The target is a MarR family transcriptional regulator from Gammaproteobacteria.

Target sequence: MPIATKRIYQAVSKQDGTRILLDRIWPRGIKKADAQIDLWPKDLTPSTELRKWFHEDTERHWPEFQQRYRQELQQHLDVVEEIRQLAQKGPITLLTAAENEQHNHLQVFKQLLEHPGK

Starting minibinder, 75 residues: GLTPYESRELRFYRRIRQMILEQMAIVAEAEEEELAEAGGEDQAKIRAARGVKRERSLKLLRAVEAEIRRLLALQ

In silico complex, binder last:
Amino acid sequence: MPIATKRIYQAVSKQDGTRILLDRIWPRGIKKADAQIDLWPKDLTPSTELRKWFHEDTERHWPEFQQRYRQELQQHLDVVEEIRQLAQKGPITLLTAAENEQHNHLQVFKQLLEHPGK
Amino acid sequence: GLTPYESRELRFYRRIRQMILEQMAIVAEAEEEELAEAGGEDQAKIRAARGVKRERSLKLLRAVEAEIRRLLALQ
Repeated sequence: MPIATKRIYQAVSKQDGTRILLDRIWPRGIKKADAQIDLWPKDLTPSTELRKWFHEDTERHWPEFQQRYRQELQQHLDVVEEIRQLAQKGPITLLTAAENEQHNHLQVFKQLLEHPGK
Repeated sequence: GLTPYESRELRFYRRIRQMILEQMAIVAEAEEEELAEAGGEDQAKIRAARGVKRERSLKLLRAVEAEIRRLLALQ
């Protein structure tokens, strides 16, 4: 199940497959008309409150952020499953404007897709 | 009727179709705003550039709609 993660500012590749933006706020510096995304499922993004709290201290808050974001995703498991089915049919690339490529919500979402949950 | 698997597939494709349409509407609105601000020569360039993007979205949409039609024919 080929699931990639990229910053939205990185070059588009043919290997990206279906390109899915998982940021609630539109990325700075990219016109919507220029964006090369296929899907923008806002319901699957971290809530505004969770995002603001996380960004107060991303390093300290990272372990708890992962738990809280997974809890939020429990309210949208039907849409999560639909994205998982999409990944089973072909490659997908999850996109974010977040600068930290290792400690961001895409990594949590990718893990949820890779480990079918309850 | 559809099997449970086929029913989930139909719901899946209908949801993906809706997401594609919502994304296309966002792009179309942004294009209209860009065109409203542009001069005549720039309007032609904007339309040409957006045509390529619109064709990619339409290709994806057509593929999804074909799957919906296939599943509906099984009912």

All the structures and binding effects described here are computed, and none has been measured.

Trial 1 makes the swap E9L in the binder's first helix, and predicted binding is far weaker than for the starting design. E9 forms a salt bridge with target K89, which an uncharged leucine cannot do. The variant has no reliable bound structure, so the lost charge pair is a likely cause that can't be checked directly. The starting design remains the parent sequence, meaning the best design so far and the one each new swap is made on.

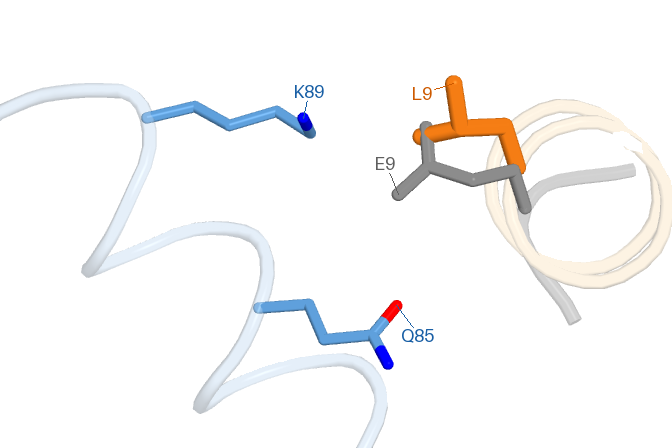
E9L with target Q85 and K89, showing the old side chain in gray, the new one in orange and the target's residues in blue. Each close-up shows one of several predicted models, with close polar atoms joined by dashes; the text goes by what most predictions agree on, which may be fewer bonds.

Trial 2, Q23K, leaves predicted binding essentially unchanged. The helix 1 glutamine hydrogen bonds to the backbone of target I37 and rests against I37 and D38, and lysine, also long with a polar tip, does the same. Elsewhere, binder E34 gains a salt bridge with target K31, while binder K53 trades a hydrogen bond to the backbone of target A35 for contact with target D34. These shifts may roughly cancel, and the swap is not kept.

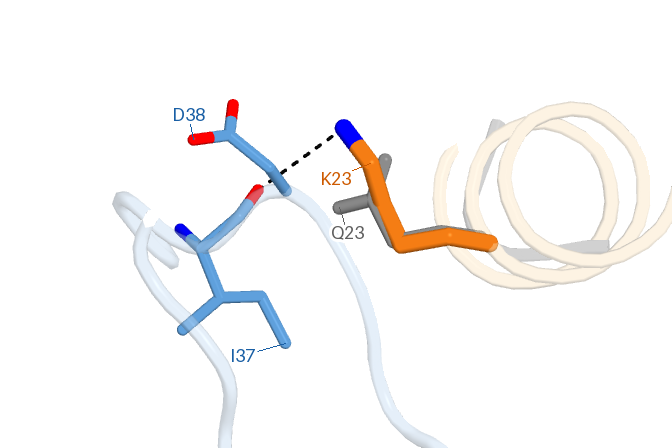
Q23K beside target I37 and D38.

In trial 3, R56N is predicted to diminish binding sharply. From helix 2, R56 makes a salt bridge with target D38 and a hydrogen bond to the backbone of target G17. Asparagine is neutral and much shorter, so it probably replaces neither, although the variant can't be placed on the target with any certainty. R56 stays.

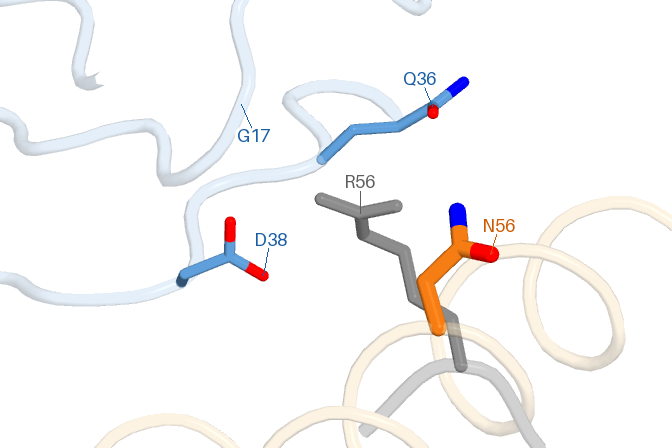
R56N with target G17, Q36 and D38.

Trial 4 tries E34W, and predicted binding falls a long way. In the parent sequence, this helix 1 glutamate only grazes target K31 and A33, and such light contact doesn't explain so large a loss. An acid may be useful near the lysine, or the indole may be too bulky, but there is no dependable model of the variant to decide between them. The swap is dropped.

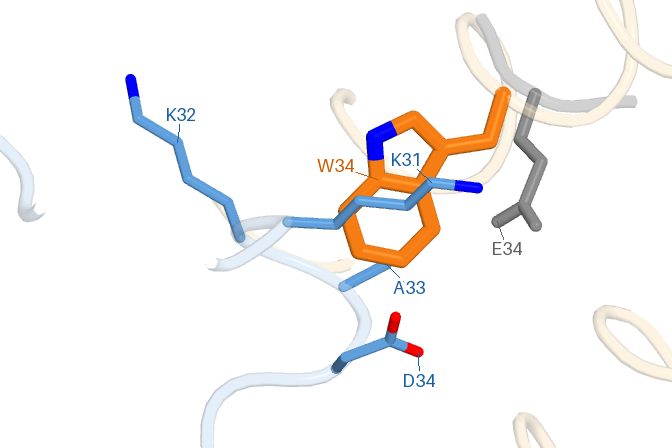
E34W laid onto the parent sequence's pose, with target K31, K32, A33 and D34.

Predicted binding is also far weaker with I16M in trial 5. I16, on helix 1, makes only marginal contact with target L86, and the methionine's contacts are unresolved. Both residues are hydrophobic, so the difference may lie in shape, with a compact branched side chain supporting its surroundings better than a long flexible one. The parent sequence keeps isoleucine.

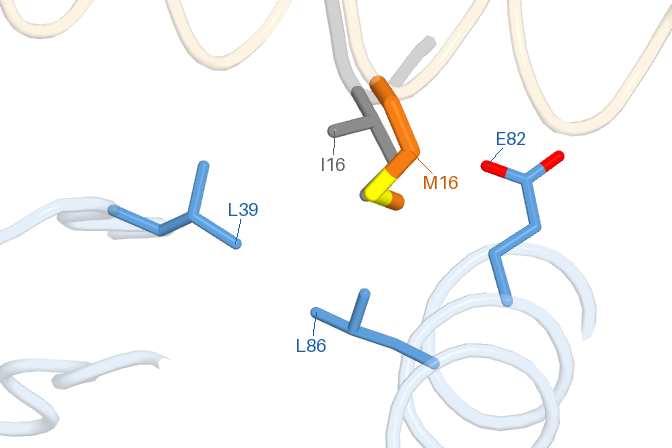
I16M near target L39, E82 and L86.

Trial 6, I20T, is predicted to diminish binding. I20 lies a turn further along helix 1 and just brushes target D38 and L39. Threonine retains the branching but is smaller and carries a hydroxyl, which could be unwelcome in a partly hydrophobic spot. That is tentative, since no clear binding mode emerges, and I20 is retained.

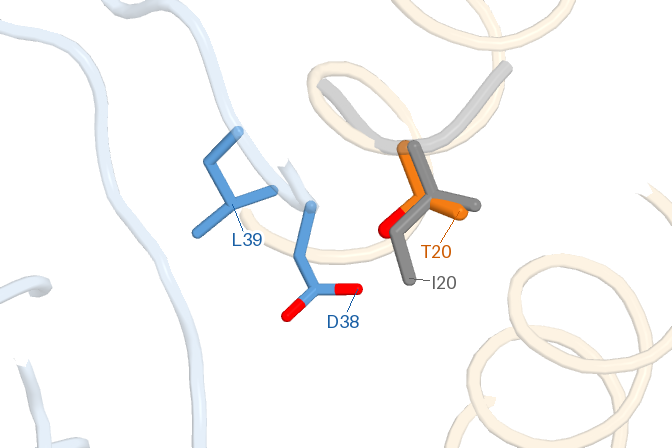
I20T alongside target D38 and L39.

With R15I in trial 7, predicted binding is much weaker. R15 on helix 1 lies against target E82, with the acidic target D78 nearby. Where isoleucine would sit is uncertain, but it has neither the reach nor the positive charge that presumably suits this patch. The parent sequence is unchanged.

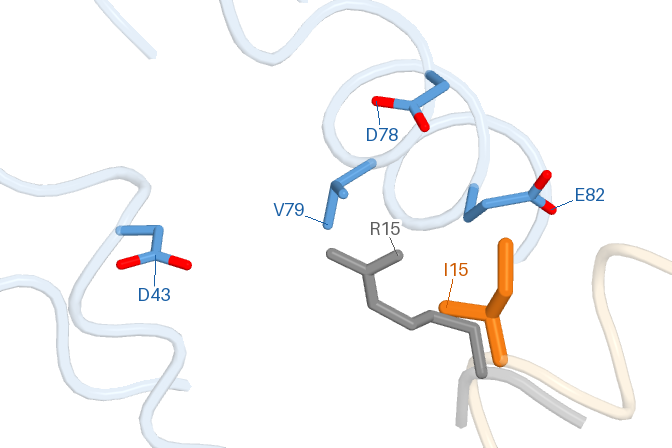
R15I with target D43, D78, V79 and E82.

Trial 8 introduces A30I, which is predicted to diminish binding greatly. The methyl group of A30, on helix 1, sits against target K32 and A33. When a residue this small makes contact, the two backbones are usually close, so isoleucine may push them apart. The variant yields no trustworthy complex to confirm that, and alanine stays.

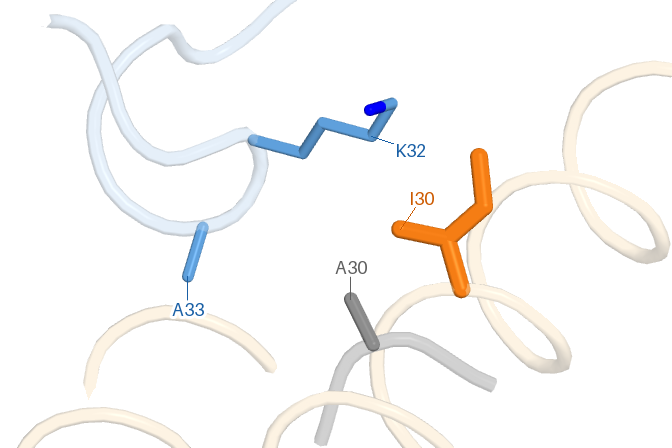
A30I next to target K32 and A33.

Trial 9 is V27W, and predicted binding drops steeply. V27 on helix 1 only lightly touches target K32 and A33, but light contact need not mean there is room to spare. The tryptophan's placement is unreliable, and a size mismatch with the space between the chains is a reasonable guess. The swap is set aside.

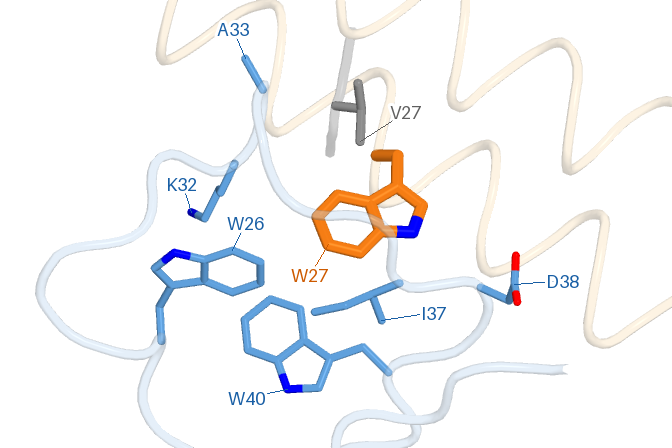
V27W with target W26, K32, A33, I37, D38 and W40.

In trial 10, L60V makes predicted binding far weaker. L60 extends from helix 2 to lean on target D38, the same aspartate that pairs with binder R56. Valine is shorter and less favorable in a helix, so it could lose that contact or unsettle the segment. Neither idea can be verified without a firm bound structure, and L60 remains.

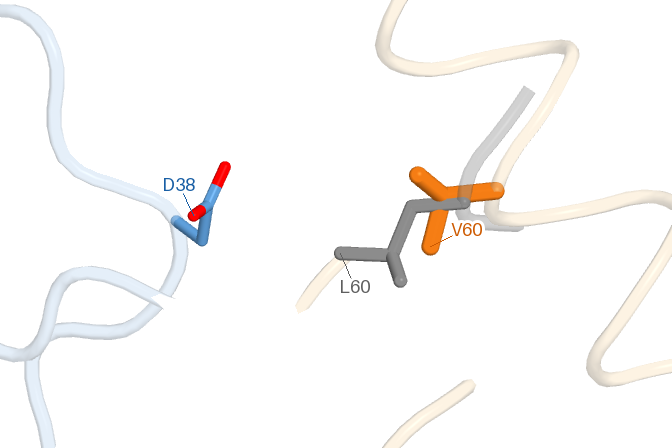
L60V laid onto the parent sequence's pose, with target D38.

Trial 11, I26L, gives weaker predicted binding. I26 on helix 1 nestles against target K32 and W40. Leucine has the same volume and similar hydrophobicity but branches one carbon further out. Its contacts are uncertain, yet the result suggests that this site is sensitive to the exact shape of the side chain. The swap is not carried forward.

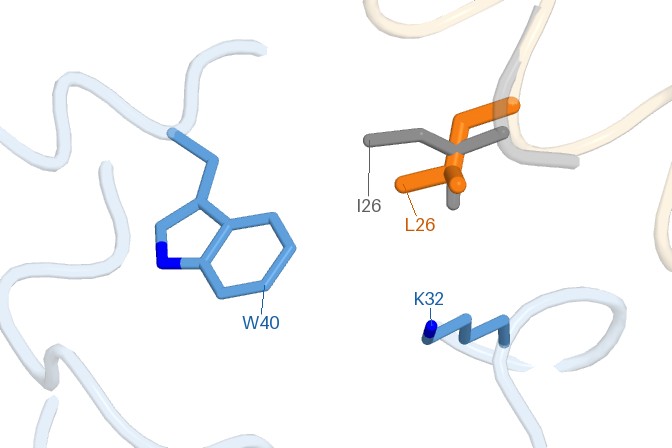
I26L beside target K32 and W40.

A30T, in trial 12, is predicted to diminish binding heavily. Threonine is a smaller step up from alanine than isoleucine is, but again no convincing complex forms in the model. The approach to target K32 and A33 may be too tight for even a small branched residue, so A30 is kept.

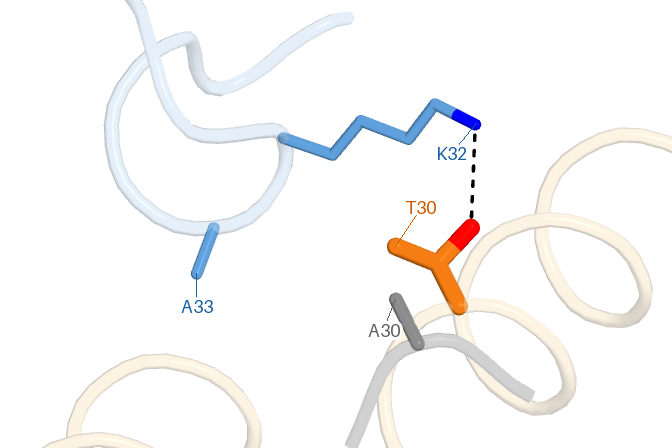
A30T with target K32 and A33.

Trial 13 tests A30M, and predicted binding is far weaker. Methionine is unbranched, flexible and comfortable in helices, so branching alone can't account for the losses at this position. Its own contacts are undetermined, but all three replacements are larger than alanine, which points to a lack of space against target K32 and A33. The parent sequence stands.

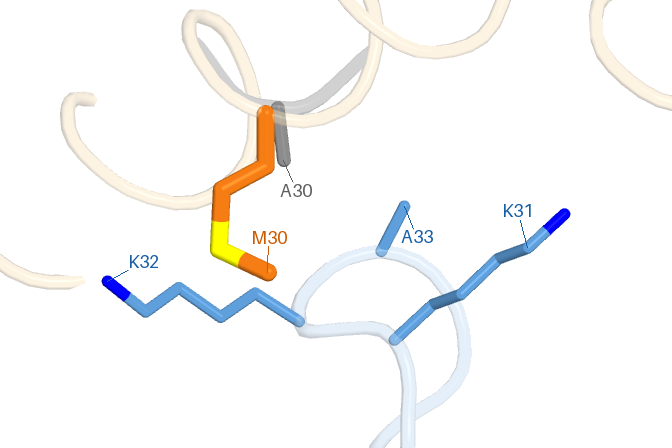
A30M laid onto the parent sequence's pose, with target K31, K32 and A33.

For L60R in trial 14, predicted binding is weaker. Arginine could in principle turn leucine's contact with target D38 into a salt bridge, but the variant has no well-defined pose that shows one. The loss is milder than with valine, which would fit a site that needs some reach and is best served by leucine's nonpolar shape. Leucine stays.

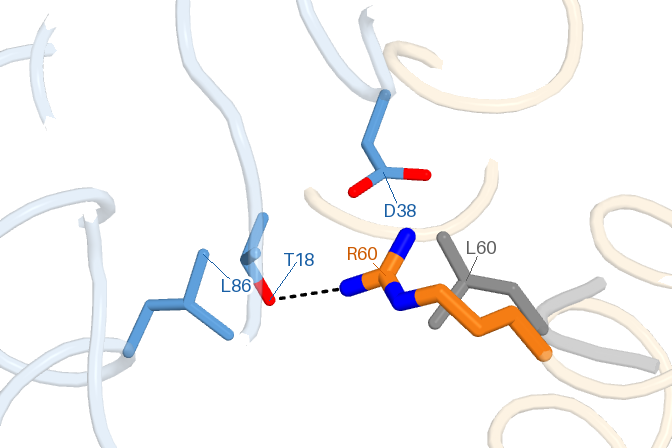
L60R near target T18, D38 and L86.

Trial 15, V27G, is predicted to diminish binding severely. Glycine removes the side chain that skims target K32 and A33 and also tends to loosen a helix, and the bound arrangement becomes unclear. Taken with V27W, this suggests that the position needs some bulk but has a limit. The swap is discarded.

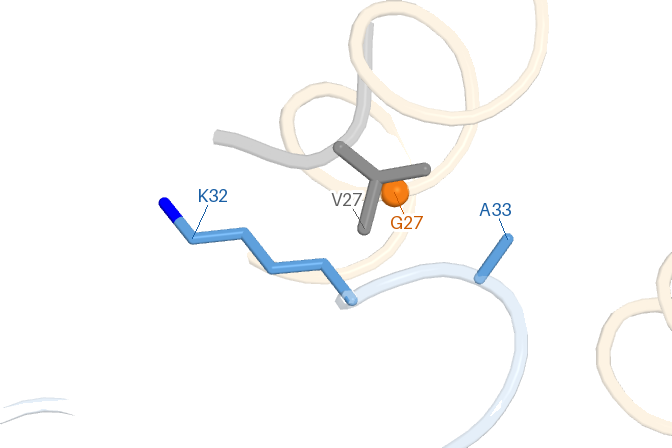
V27G with target K32 and A33.

In trial 16, V27F leaves predicted binding much weaker. Phenylalanine is smaller than tryptophan but still a rigid ring, and this variant can't be reliably positioned either. Valine's slight contacts with target K32 and A33 don't explain such sensitivity by themselves, though a narrow size preference fits all three swaps. V27 is retained.

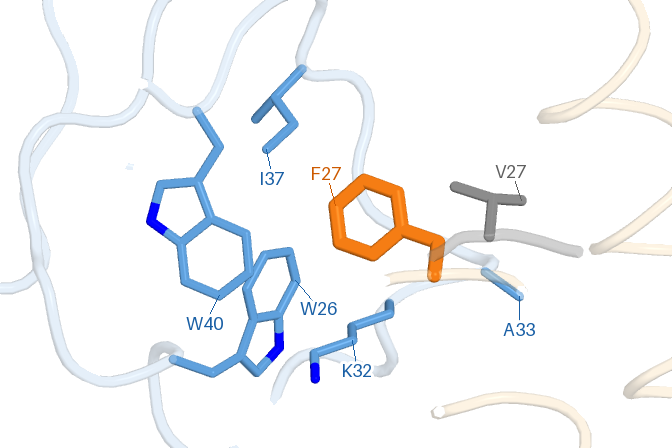
V27F with target W26, K32, A33, I37 and W40.

Trial 17, Q23V, is predicted to boost binding greatly. Valine gives up glutamine's hydrogen bond to the backbone of target I37, keeps contact with target I37 and D38, and now also meets target L39 and W40. Binder K53 loses its hydrogen bond to the backbone of target A35 as well.

The likely reason for the gain is that a compact nonpolar group suits the leucine and tryptophan better than the polar tip of glutamine or lysine does. An interface hydrogen bond has to repay the cost of stripping water from both partners, so hydrophobic contact can be worth more. The Q23V variant becomes the parent sequence.

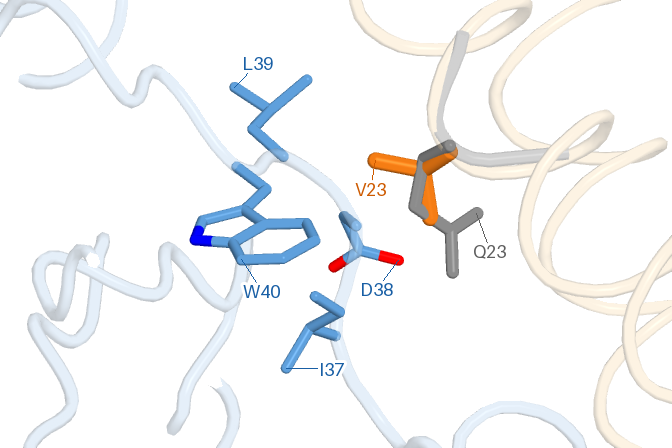
Q23V with target I37, D38, L39 and W40.

Trial 18 adds I26K, and predicted binding is far weaker than for the new parent sequence. Lysine still touches target W40, but it loses isoleucine's contact with target K32 and brings a positive charge close to target K42. The surroundings shift too. Binder V27, E31 and E34 pick up contacts with target K32, A33 and K31 respectively, while binder A30 and R50 no longer rest on target A33, and R50 loses its salt bridge with target D34. Charge repulsion on top of a poorer shape could explain why lysine is more damaging than leucine. The swap is not kept.

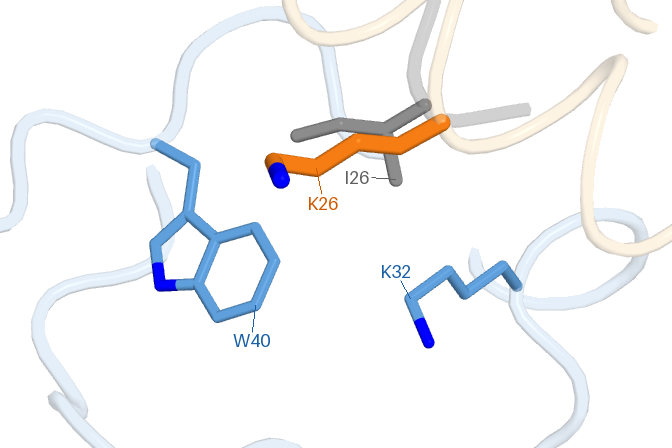
I26K beside target K32 and W40.

In trial 19, R50Y gives stronger predicted binding than Q23V alone. R50 on helix 2 lies against target A33, hydrogen bonds to its backbone and forms a salt bridge with target D34. Tyrosine keeps only the packing against A33. Elsewhere, binder E34 gains contact with target K31 and binder K53 with target Q36, while binder V23 loses contact with target I37 and binder A30 with target A33. Binder R56 also ends up near the like-charged target R19.

This mixed set of changes doesn't clearly explain the gain. Possibly a fairly rigid ring costs less to fix in place than a flexible, well-hydrated arginine. R50Y is carried forward.

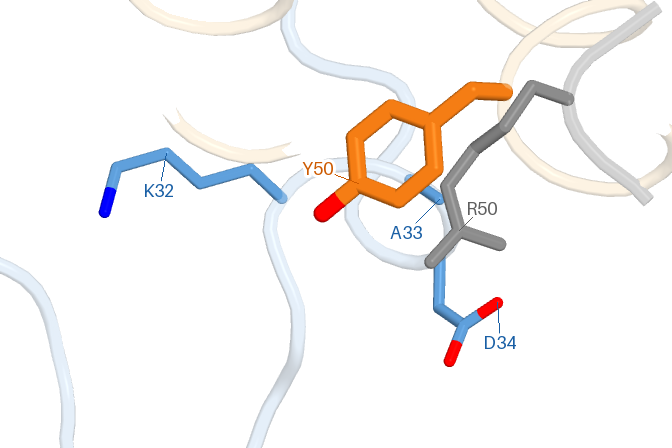
R50Y with target K32, A33 and D34.

The best design overall carries Q23V and R50Y. Its predicted binding is far stronger than that of the starting design, and its interface is modelled with confidence.

Final sequence: GLTPYESRELRFYRRIRQMILEVMAIVAEAEEEELAEAGGEDQAKIRAAYGVKRERSLKLLRAVEAEIRRLLALQ

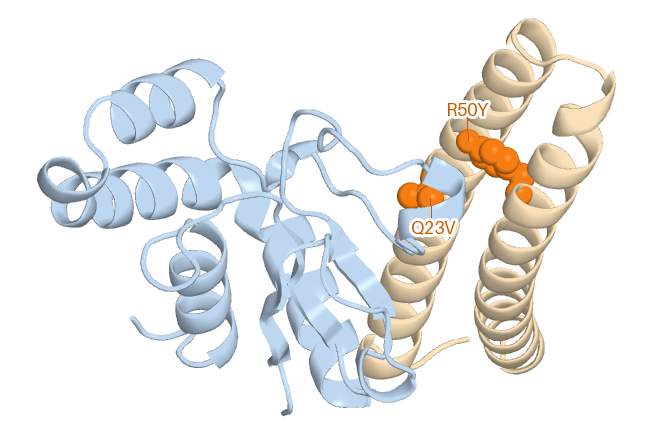
The whole final complex, with the target in pale blue, the binder in pale orange and the side chains changed by Q23V and R50Y as orange spheres.

For this target, the predictions favor a hydrophobic center flanked by complementary charges. Early in helix 1, they favor an acid at binder position 9 to pair with target K89, and arginine at 15, which in the final model bridges to target D78 and E82. Between them, binder F12 covers target E82, Q85, L86 and K89, and binder Y13 lies against that same lysine, although neither aromatic is varied in these trials.

Further along, the preference is for compact nonpolar side chains: valine at binder position 23 against target D38, L39 and W40, isoleucine at 26 against target K32 and W40, valine at 27, and alanine at 30 beside target K32. Binder E34 finishes this stretch with a salt bridge to target K31. On helix 2, the predictions favor tyrosine at 50 against target A33, arginine at 56 to engage target D38 and the backbones of target G17 and Q36, and leucine at 60 against target D38. Binder K53, also unvaried, adds a hydrogen bond to the backbone of target I37.

The predictions argue against enlarging binder A30, putting an aromatic or glycine at 27, placing leucine or lysine at 26, and giving up the charged residues at 9, 15, 34 and 56. Mild-looking swaps deserve caution too, since I16M, I20T and L60V are all predicted to diminish binding, even though I16 and I20 hardly reach the target.